Engineer: The target is the chaperone NapD from Alphaproteobacteria: MARELHISSLVVHARPEAADAIRPAMARLPGIEIHGEANGKFVLTLETESEQTIVDHLNTISLLDGVLAATLVFHHVEELTEAE

The starting binder is an antibody Fv: VH: QVQLVESGGGVVRPGRSLRLSCAASGFTFSDYQMNWVRQAPGKGLEWVAYISSDGSEKYYRDSVKGRFTISRDDSKNTLYLQMNSLRTEDTAVYYCARQLDVFDLDLENPEDNFVWGLGTTVTVSS VL: DIVMTQSPLSLSVTPGEPASISCRSSQSLLSKYLIIELDWYLQKPGHSPQLLIYLAHLRLSGVPDRFSGSGSGTEYTLKISRVEAEDVGVYYCMQKLEYPLTFGQGTKLEIK

The predicted pose of the binder on its target:
């Protein structure tokens, strides 16, 4: 069965005072890891099985109260197969 | 609004010294890492030196180690390059450059992520 | 040190035709944060360098959409879909993954 692995990185800019609320909200999204943050700015990685999930996560993050911008800065796709 | 203006270039003989200055305005200078980059006449760009925002880390290209010293004075919003034992191969236009790291990226004004000055010319000749 | 190799070193292009500049690095430019630390600059005659493309793919606001960046790993490309007279100058790739920061040799673009 052919499946895709999407590996992405995001940069999120938020108001600094909103960071404590935004951090757990993003961390709950499937496939997200927060790699670092400073002054309301976050670097995330995202592993998903589809491009649509990336779009859905970007939309969810962008709508969080205090988020000013969320930008996809890297996207790589691998096809995973059970047999050649 | 963000400006970097270099000065202190000139014509000197080999073995002499020059001190370059870079006056910064339009941003909080003490928050930023700074670099010197040079360009010899008709040649490409070459990184020279780096200083961290708090001044605790400094890096130099091998060809200038022991001869050049980067420093900063945050109270004057000024970056310096002390160039000793100058050689003819140091002849170049010298640019100062502001650098952001990934956590300081300006997504709305990304041109501010690595900002260049106007350059000052150093000529080392006998 | 990460070696950056540009090709070609010069281009002569008829206005309206495409141009492509490649940049090869001696190692991957992907950081531990999965960010490609490669930028493209244009230095117009008599001017300091100006940023065109950052993080390999992202076009700076105000840069015409005829400029695009692509690539990953050790291979990167800057494309100009239709060259215009204002595009004349020297193009540089620069890696910012590790010190020393290093540039490609430059690619001089001229109009035929």
């Amino acid at each position: 069965m052919a499946r895709e692995l999407h590996i992405s990185s995001l940069v999120v800019h938020a108001r600094p005072e909103a960071a404590d609320a935004i951090r757990p909200a993003m961390a709950r999204l499937p496939g997200i890891e927060i790699h670092g943050e400073a002054n309301g700015k976050f670097v995330l990685t995202l592993e998903t099985e589809s491009e649509q999930t990336i779009v859905d996560h970007l939309n969810t993050i962008s709508l969080l109260d205090g988020v000013l911008a969320a930008t996809l800065v890297f996207h790589h796709v691998e096809e995973l197969t059970e047999a050649e | 609004q963000v400006q970097l203006v270099e000065s202190g270039g000139g014509v000197v003989r080999p073995g002499r010294s020059l001190r370059l200055s870079c006056a910064a305005s339009g941003f909080t200078f003490s928050d930023y890492q700074m670099n010197w980059v040079r360009q010899a006449p008709g040649k490409g760009l070459e990184w020279v030196a780096y200083i961290s925002s708090d001044g605790s880390e400094k890096y130099y290209r091998d060809s200038v180690k022991g001869r050049f010293t980067i420093s900063r004075d945050d109270s004057k919003n000024t970056l310096y390059l002390q160039m000793n034992s100058l050689r003819t191969e140091d002849t170049a236009v010298y640019y100062c450059a502001r650098q952001l790291d990934v956590f300081d990226l300006d997504l709305e004004n990304p041109e501010d992520n690595f900002v260049w000055g106007l350059g000052t010319t150093v000529t080392v000749s006998s | 040190d990460i070696v950056m190799t540009q090709s070609p070193l010069s281009l002569s292009v008829t206005p309206g035709e495409p141009a492509s500049i490649s940049c090869r690095s001696s190692q991957s430019l992907l950081s531990k944060y999965l960010i490609i630390e490669l930028d493209w600059y244009l230095q117009k005659p008599g001017h300091s360098p100006q940023l065109l493309i950052y993080l390999a793919h992202l076009r700076l606001s105000g840069v015409p959409d005829r400029f695009s960046g692509s690539g990953s790993g050790t291979e990167y490309t800057l494309k100009i879909s239709r060259v215009e007279a204002e595009d004349v100058g020297v193009y540089y790739c620069m890696q910012k993954l590790e010190y020393p920061l290093t540039f490609g040799q430059g690619t001089k673009l001229e109009i035929k």

Where does it sit?

Analyst: Across the target's strands, covering a hydrophobic patch of V11, V43, V73 and F74, with H13, H35 and K41 nearby. The heavy chain (HC) reaches it through CDR-H3, and the light chain (LC) through CDR-L1 and CDR-L2. Binder residues carry a chain label, target residues carry none, and numbering is sequential along each chain. All structures and binding effects here come from computation rather than experiment.

Engineer: The first trial is LC I35L/H57I. LC I35 rests on V73, while LC H57 has no stable contact. What happens?

Analyst: It is a predicted gain, and becomes the reference, the best design so far, on which new mutations are made and judged. LC L35 lies against V43 and LC I57 takes up V73, while HC V102 leaves V43 and LC L55 leaves V73. Aliphatic cover for both valines probably helps, though neither mutation can be credited alone.

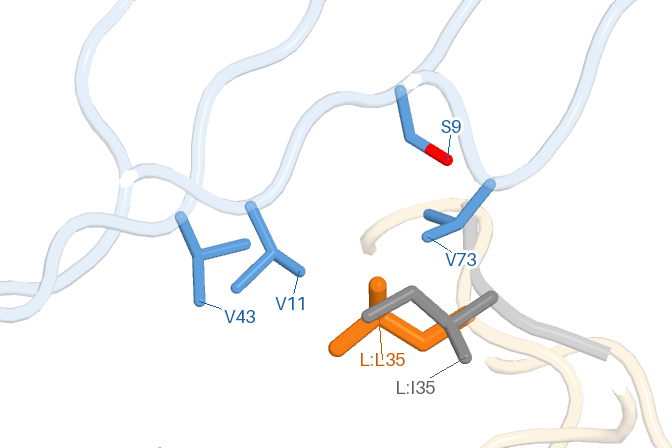
LC I35L, with the old side chain gray, the new one orange, and target S9, V11, V43 and V73 blue. Here and below, any dashes link polar atoms that lie close in one sampled model; only those that persist from model to model count as bonds in the text.

Engineer: What about LC L34G? The leucine touches T45 and F74, and its backbone hydrogen-bonds to S9.

Analyst: That is a large predicted loss, so the reference stands. The variant cannot be placed reliably on the target. Glycine presumably removes needed packing and loosens the loop.

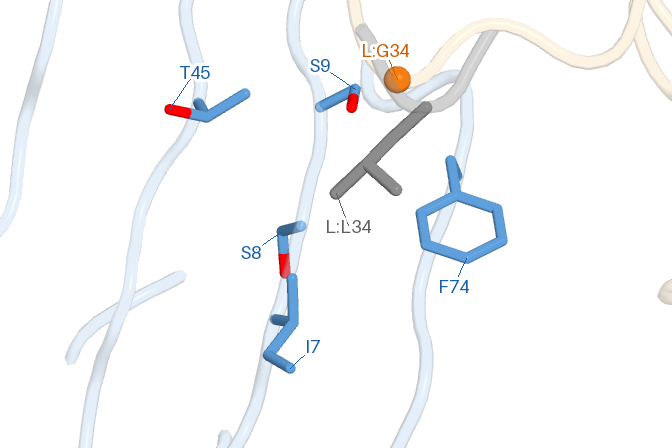
LC L34G beside target S9, T45 and F74.

Engineer: LC Y54T changes a framework tyrosine that only grazes H13. How does it fare?

Analyst: It is superior by the score and joins the reference. The threonine has no lasting target contact, so direct interactions do not explain the gain. Removing the ring may give neighboring loops room.

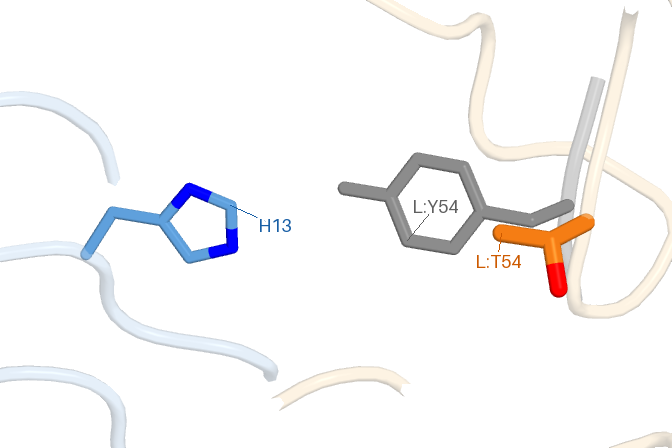
LC Y54T near target H13.

Engineer: And HC L107Y, where the leucine leans on H13?

Analyst: The computed effect is about neutral, and leucine stays. Tyrosine keeps H13 and reaches K41, while the HC F103 backbone gains a hydrogen bond to N39. Added contacts need not improve a design.

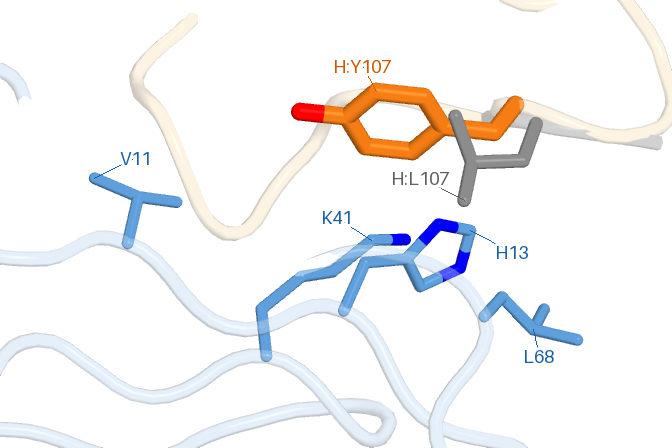
HC L107Y with target H13 and K41.

Engineer: LC I57M/L58Y replaces the residues against V73 and T71, respectively. What is the result?

Analyst: The pair is computed to be unfavorable and is dropped. Each new side chain keeps the same partner, so the extra flexibility and bulk seem to buy nothing.

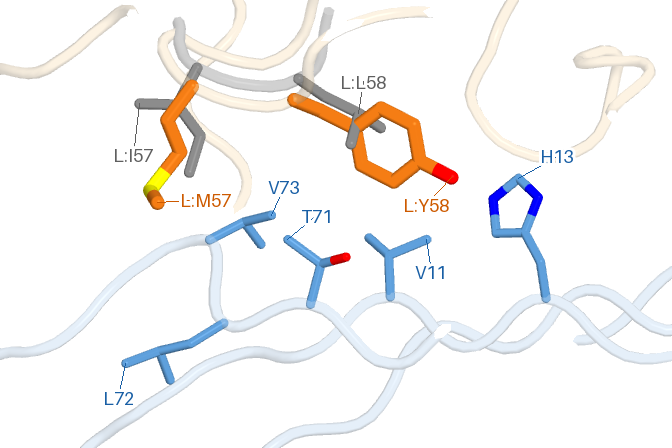
LC I57M/L58Y alongside target T71, L72 and V73.

Engineer: How does LC L34V do, given the leucine's contacts with S9, T45 and F74?

Analyst: It is inferior to the reference by the score. Valine preserves the backbone bond and both packing partners, and also presses against S9. Taken with glycine, this suggests that leucine's length fills the site better than smaller residues do.

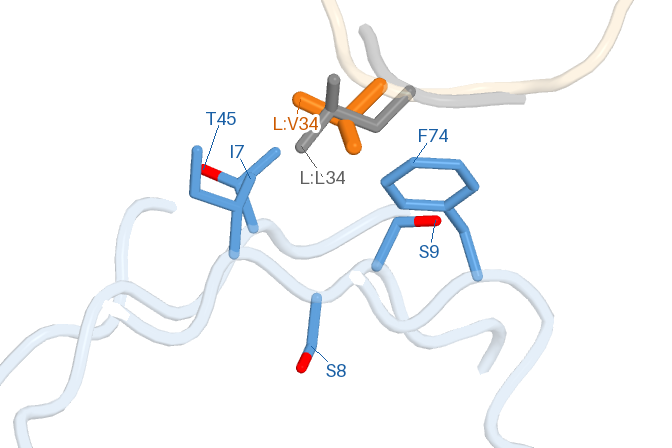
LC L34V among target S9, T45 and F74.

Engineer: Suppose that same mutation, at the leucine on T45 and F74, comes with HC L107P, at the leucine on H13.

Analyst: Then the predicted loss is large. Both positions keep their partners, and the HC F103 backbone gains a hydrogen bond to K41. Since LC L34V alone costs less, proline probably adds a penalty, perhaps by constraining CDR-H3.

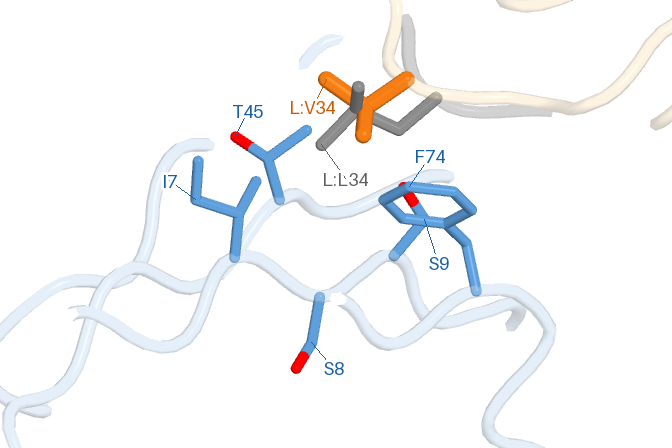
LC L34V with target I7, S9, T45 and F74.

Engineer: What does LC L35K do? The leucine there sits against V43.

Analyst: It is computed to be strongly unfavorable. Lysine still reaches V43, but placing a charge among the target's valines likely costs hydration with nothing to compensate.

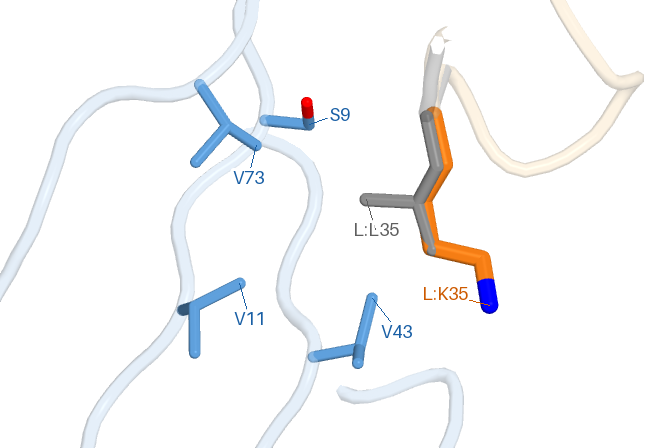
LC L35K near target V11, V43 and V73.

Engineer: LC L30E/L35S changes the leucines on F74 and V43. How does that compare?

Analyst: It is far inferior by the score, and no dependable binding geometry emerges. Trading two hydrophobic contacts for polar side chains plausibly undermines CDR-L1, though their shares cannot be separated.

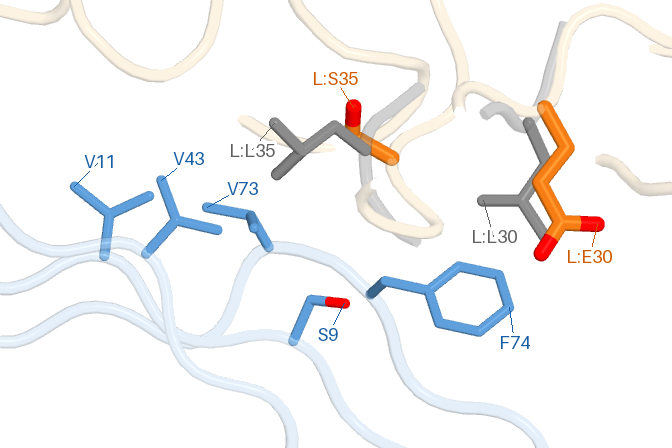
LC L30E/L35S with target V43, V73 and F74.

Engineer: Next is HC L105W/LC I36F. HC L105 hydrogen-bonds to K41 through its backbone, and LC I36 touches F74.

Analyst: A large predicted loss follows. Both interactions persist, the tryptophan adds packing with V11 and K41, HC E108 meets L68, and LC L35 reaches V73. These contacts do not account for the loss, although two bigger rings may strain the fit.

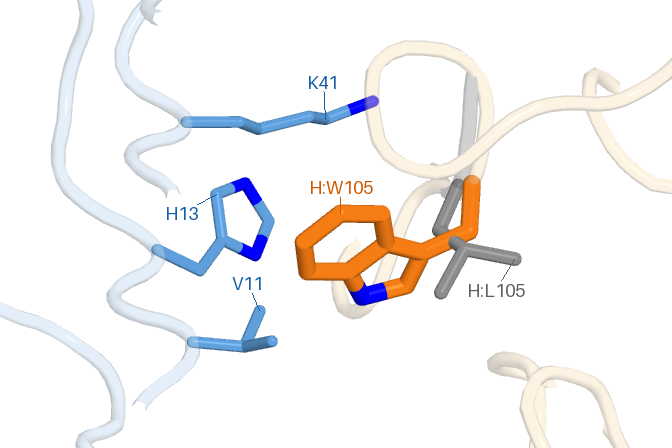
HC L105W beside target V11, H13 and K41.

Engineer: What of LC L30Y/L35W, again at the leucines contacting F74 and V43?

Analyst: The combination is computed to be highly unfavorable. Tyrosine keeps F74, tryptophan spans V11, V43 and V73, and LC Y33 gains a backbone bond to S9. However, LC L34 loses both its S9 bond and its T45 contact, and HC L105 loses its bond to K41. The added bulk appears to push neighbors out of position.

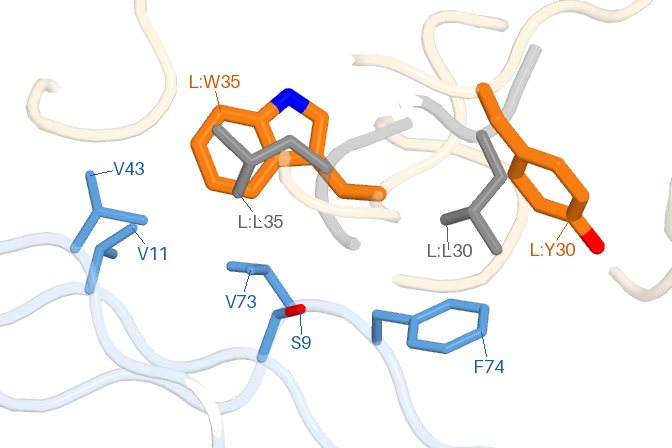
LC L30Y/L35W with target V11, V43, V73 and F74.

Engineer: In the reference, HC V102 lies on V11 and LC L30 on F74. What comes of HC V102R/LC L30K?

Analyst: By the score it is much inferior, and its placement on the target is uncertain. Both mutations bring positive charge to nonpolar partners, which is the likely difficulty.

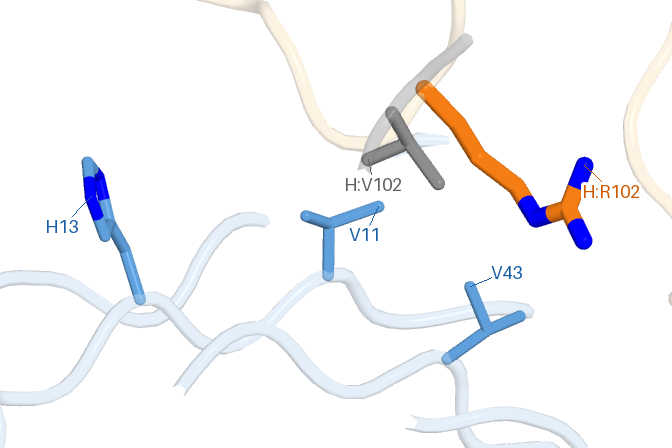
HC V102R near target V11, H13 and V43.

Engineer: How about HC F103S/LC L35I? The phenylalanine covers G36, E37, A38, K41 and V43, and the leucine meets V43.

Analyst: This brings a large predicted loss. Serine only brushes A38 and K41, while isoleucine retains V43. HC D104 gains a backbone bond to K41 and LC L34 reaches I7, but these apparently cannot replace the ring's broad coverage.

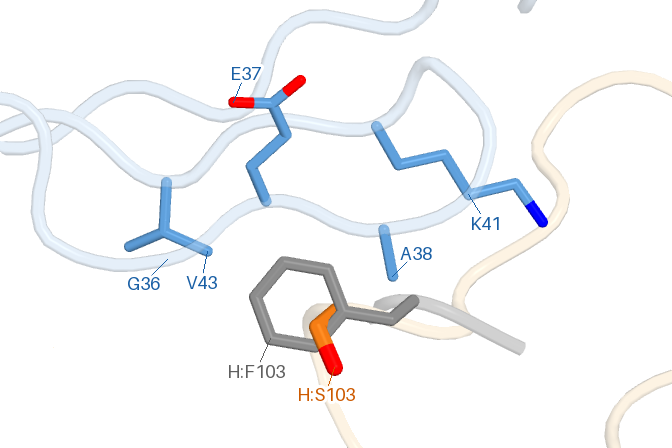
HC F103S with target G36, E37, A38, K41 and V43.

Engineer: And HC F103M/LC L35I, starting from those same contacts?

Analyst: It is a predicted loss, though a smaller one. Methionine covers G36, E37, A38 and V43 but misses K41, and isoleucine again holds V43. Because both trials share LC L35I, the comparison favors methionine over serine at HC 103, probably for its hydrophobic reach.

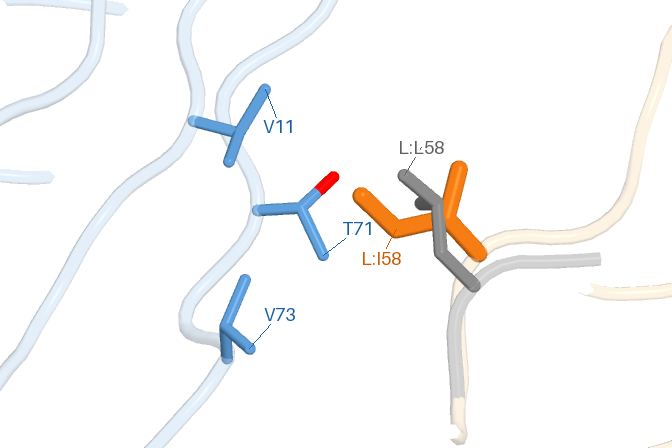
LC L58I with target V11, T71 and V73.

Engineer: Before weighing that pair further, consider LC L58I, which precedes it in the order of trials. The leucine rests on T71.

Analyst: LC L58I is inferior to the same reference by the score. Isoleucine contacts V11 instead, and LC I36 loses F74, so branching nearer the backbone may shift the light chain's fit. It is not carried forward, and neither is the HC F103M/LC L35I pair that follows it.

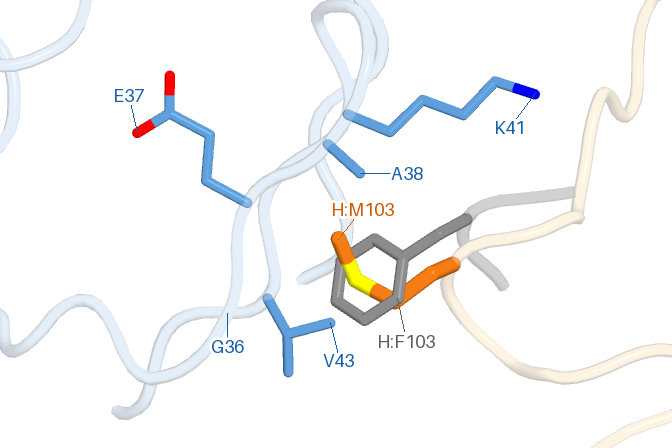
HC F103M beside target G36, E37, A38, K41 and V43.

Engineer: HC F103L/L107E changes the ring that covers G36, E37, A38, K41 and V43, plus the leucine on H13. What is the outcome?

Analyst: It is computed to be favorable and becomes the reference. HC L103 gives up A38, adds F42 and keeps the rest. HC E107 retains H13 and forms a salt bridge with K41, and LC L34 picks up I7. Charge pairing beside preserved hydrophobic packing is a plausible reason, but neither mutation appears alone.

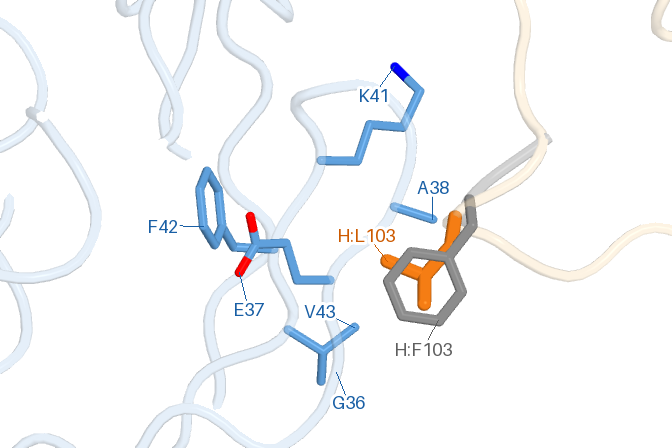
HC F103L with target G36, E37, K41, F42 and V43.

Engineer: What happens with LC I36V/L58S, whose original residues touch F74 and T71?

Analyst: The design is far inferior by the score and is set aside. Valine still meets F74, but serine leaves T71 and only skims V73. Shrinking both side chains probably leaves this part of the sheet poorly covered.

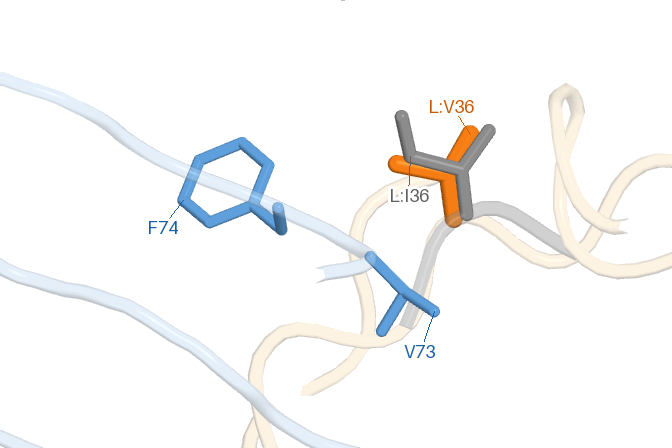
LC I36V near target V73 and F74.

Engineer: And HC F114Y/LC Y33R? HC F114 has no regular target contact, and LC Y33 lies against H35.

Analyst: That is a predicted gain, and both mutations enter the reference. LC R33 still lies against H35, and HC Y114 makes no stable contact either. The partners are unchanged, so they leave the improvement unexplained.

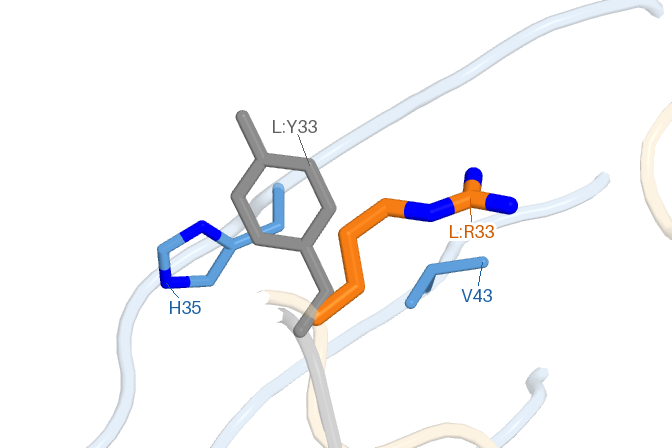
LC Y33R beside target H35 and V43.

Engineer: Which design is best overall?

Analyst: That latest reference, carrying HC F103L/L107E/F114Y and LC Y33R/I35L/Y54T/H57I. It is far superior to the start by the score, and its interface is modelled with confidence. Its sequence is: VH: QVQLVESGGGVVRPGRSLRLSCAASGFTFSDYQMNWVRQAPGKGLEWVAYISSDGSEKYYRDSVKGRFTISRDDSKNTLYLQMNSLRTEDTAVYYCARQLDVLDLDEENPEDNYVWGLGTTVTVSS VL: DIVMTQSPLSLSVTPGEPASISCRSSQSLLSKRLLIELDWYLQKPGHSPQLLITLAILRLSGVPDRFSGSGSGTEYTLKISRVEAEDVGVYYCMQKLEYPLTFGQGTKLEIK

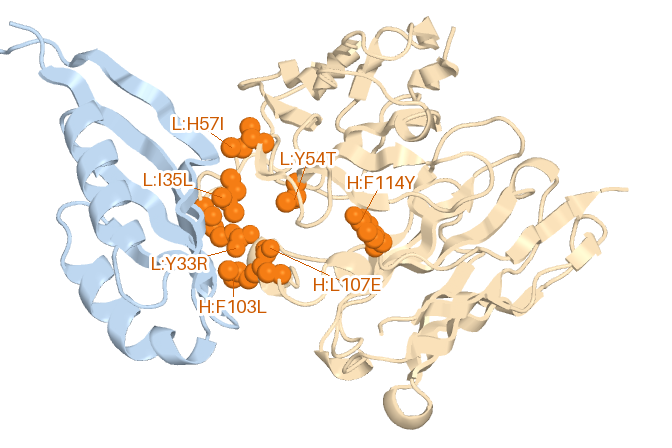
The whole final complex, with the target pale blue, the binder pale orange, and side chains that differ from the start as orange spheres.

Engineer: So what does this target want from a binder?

Analyst: The predictions favor medium-sized aliphatic side chains across its hydrophobic sheet. In CDR-L1, that means LC L30 and LC I36 on F74, LC L35 on V43, and LC L34 against I7, T45 and F74 with its backbone bonded to S9. CDR-L2 adds LC I57 on V73 and LC L58 on T71. In CDR-H3, HC V102 covers V11, and HC L103 spans G36, E37 and K41 through V43.

Charge is accommodated beside polar partners, with HC E107 paired to K41 and LC R33 against H35, while threonine is preferred to tyrosine at LC 54. The predictions argue against charges facing the valines or F74, against shortening LC L34 or reshaping LC L58, and probably against proline at HC 107. Designs that put serine at packing positions, or bulky aromatics in place of the central aliphatic residues, also fare poorly, although that evidence comes from paired mutations.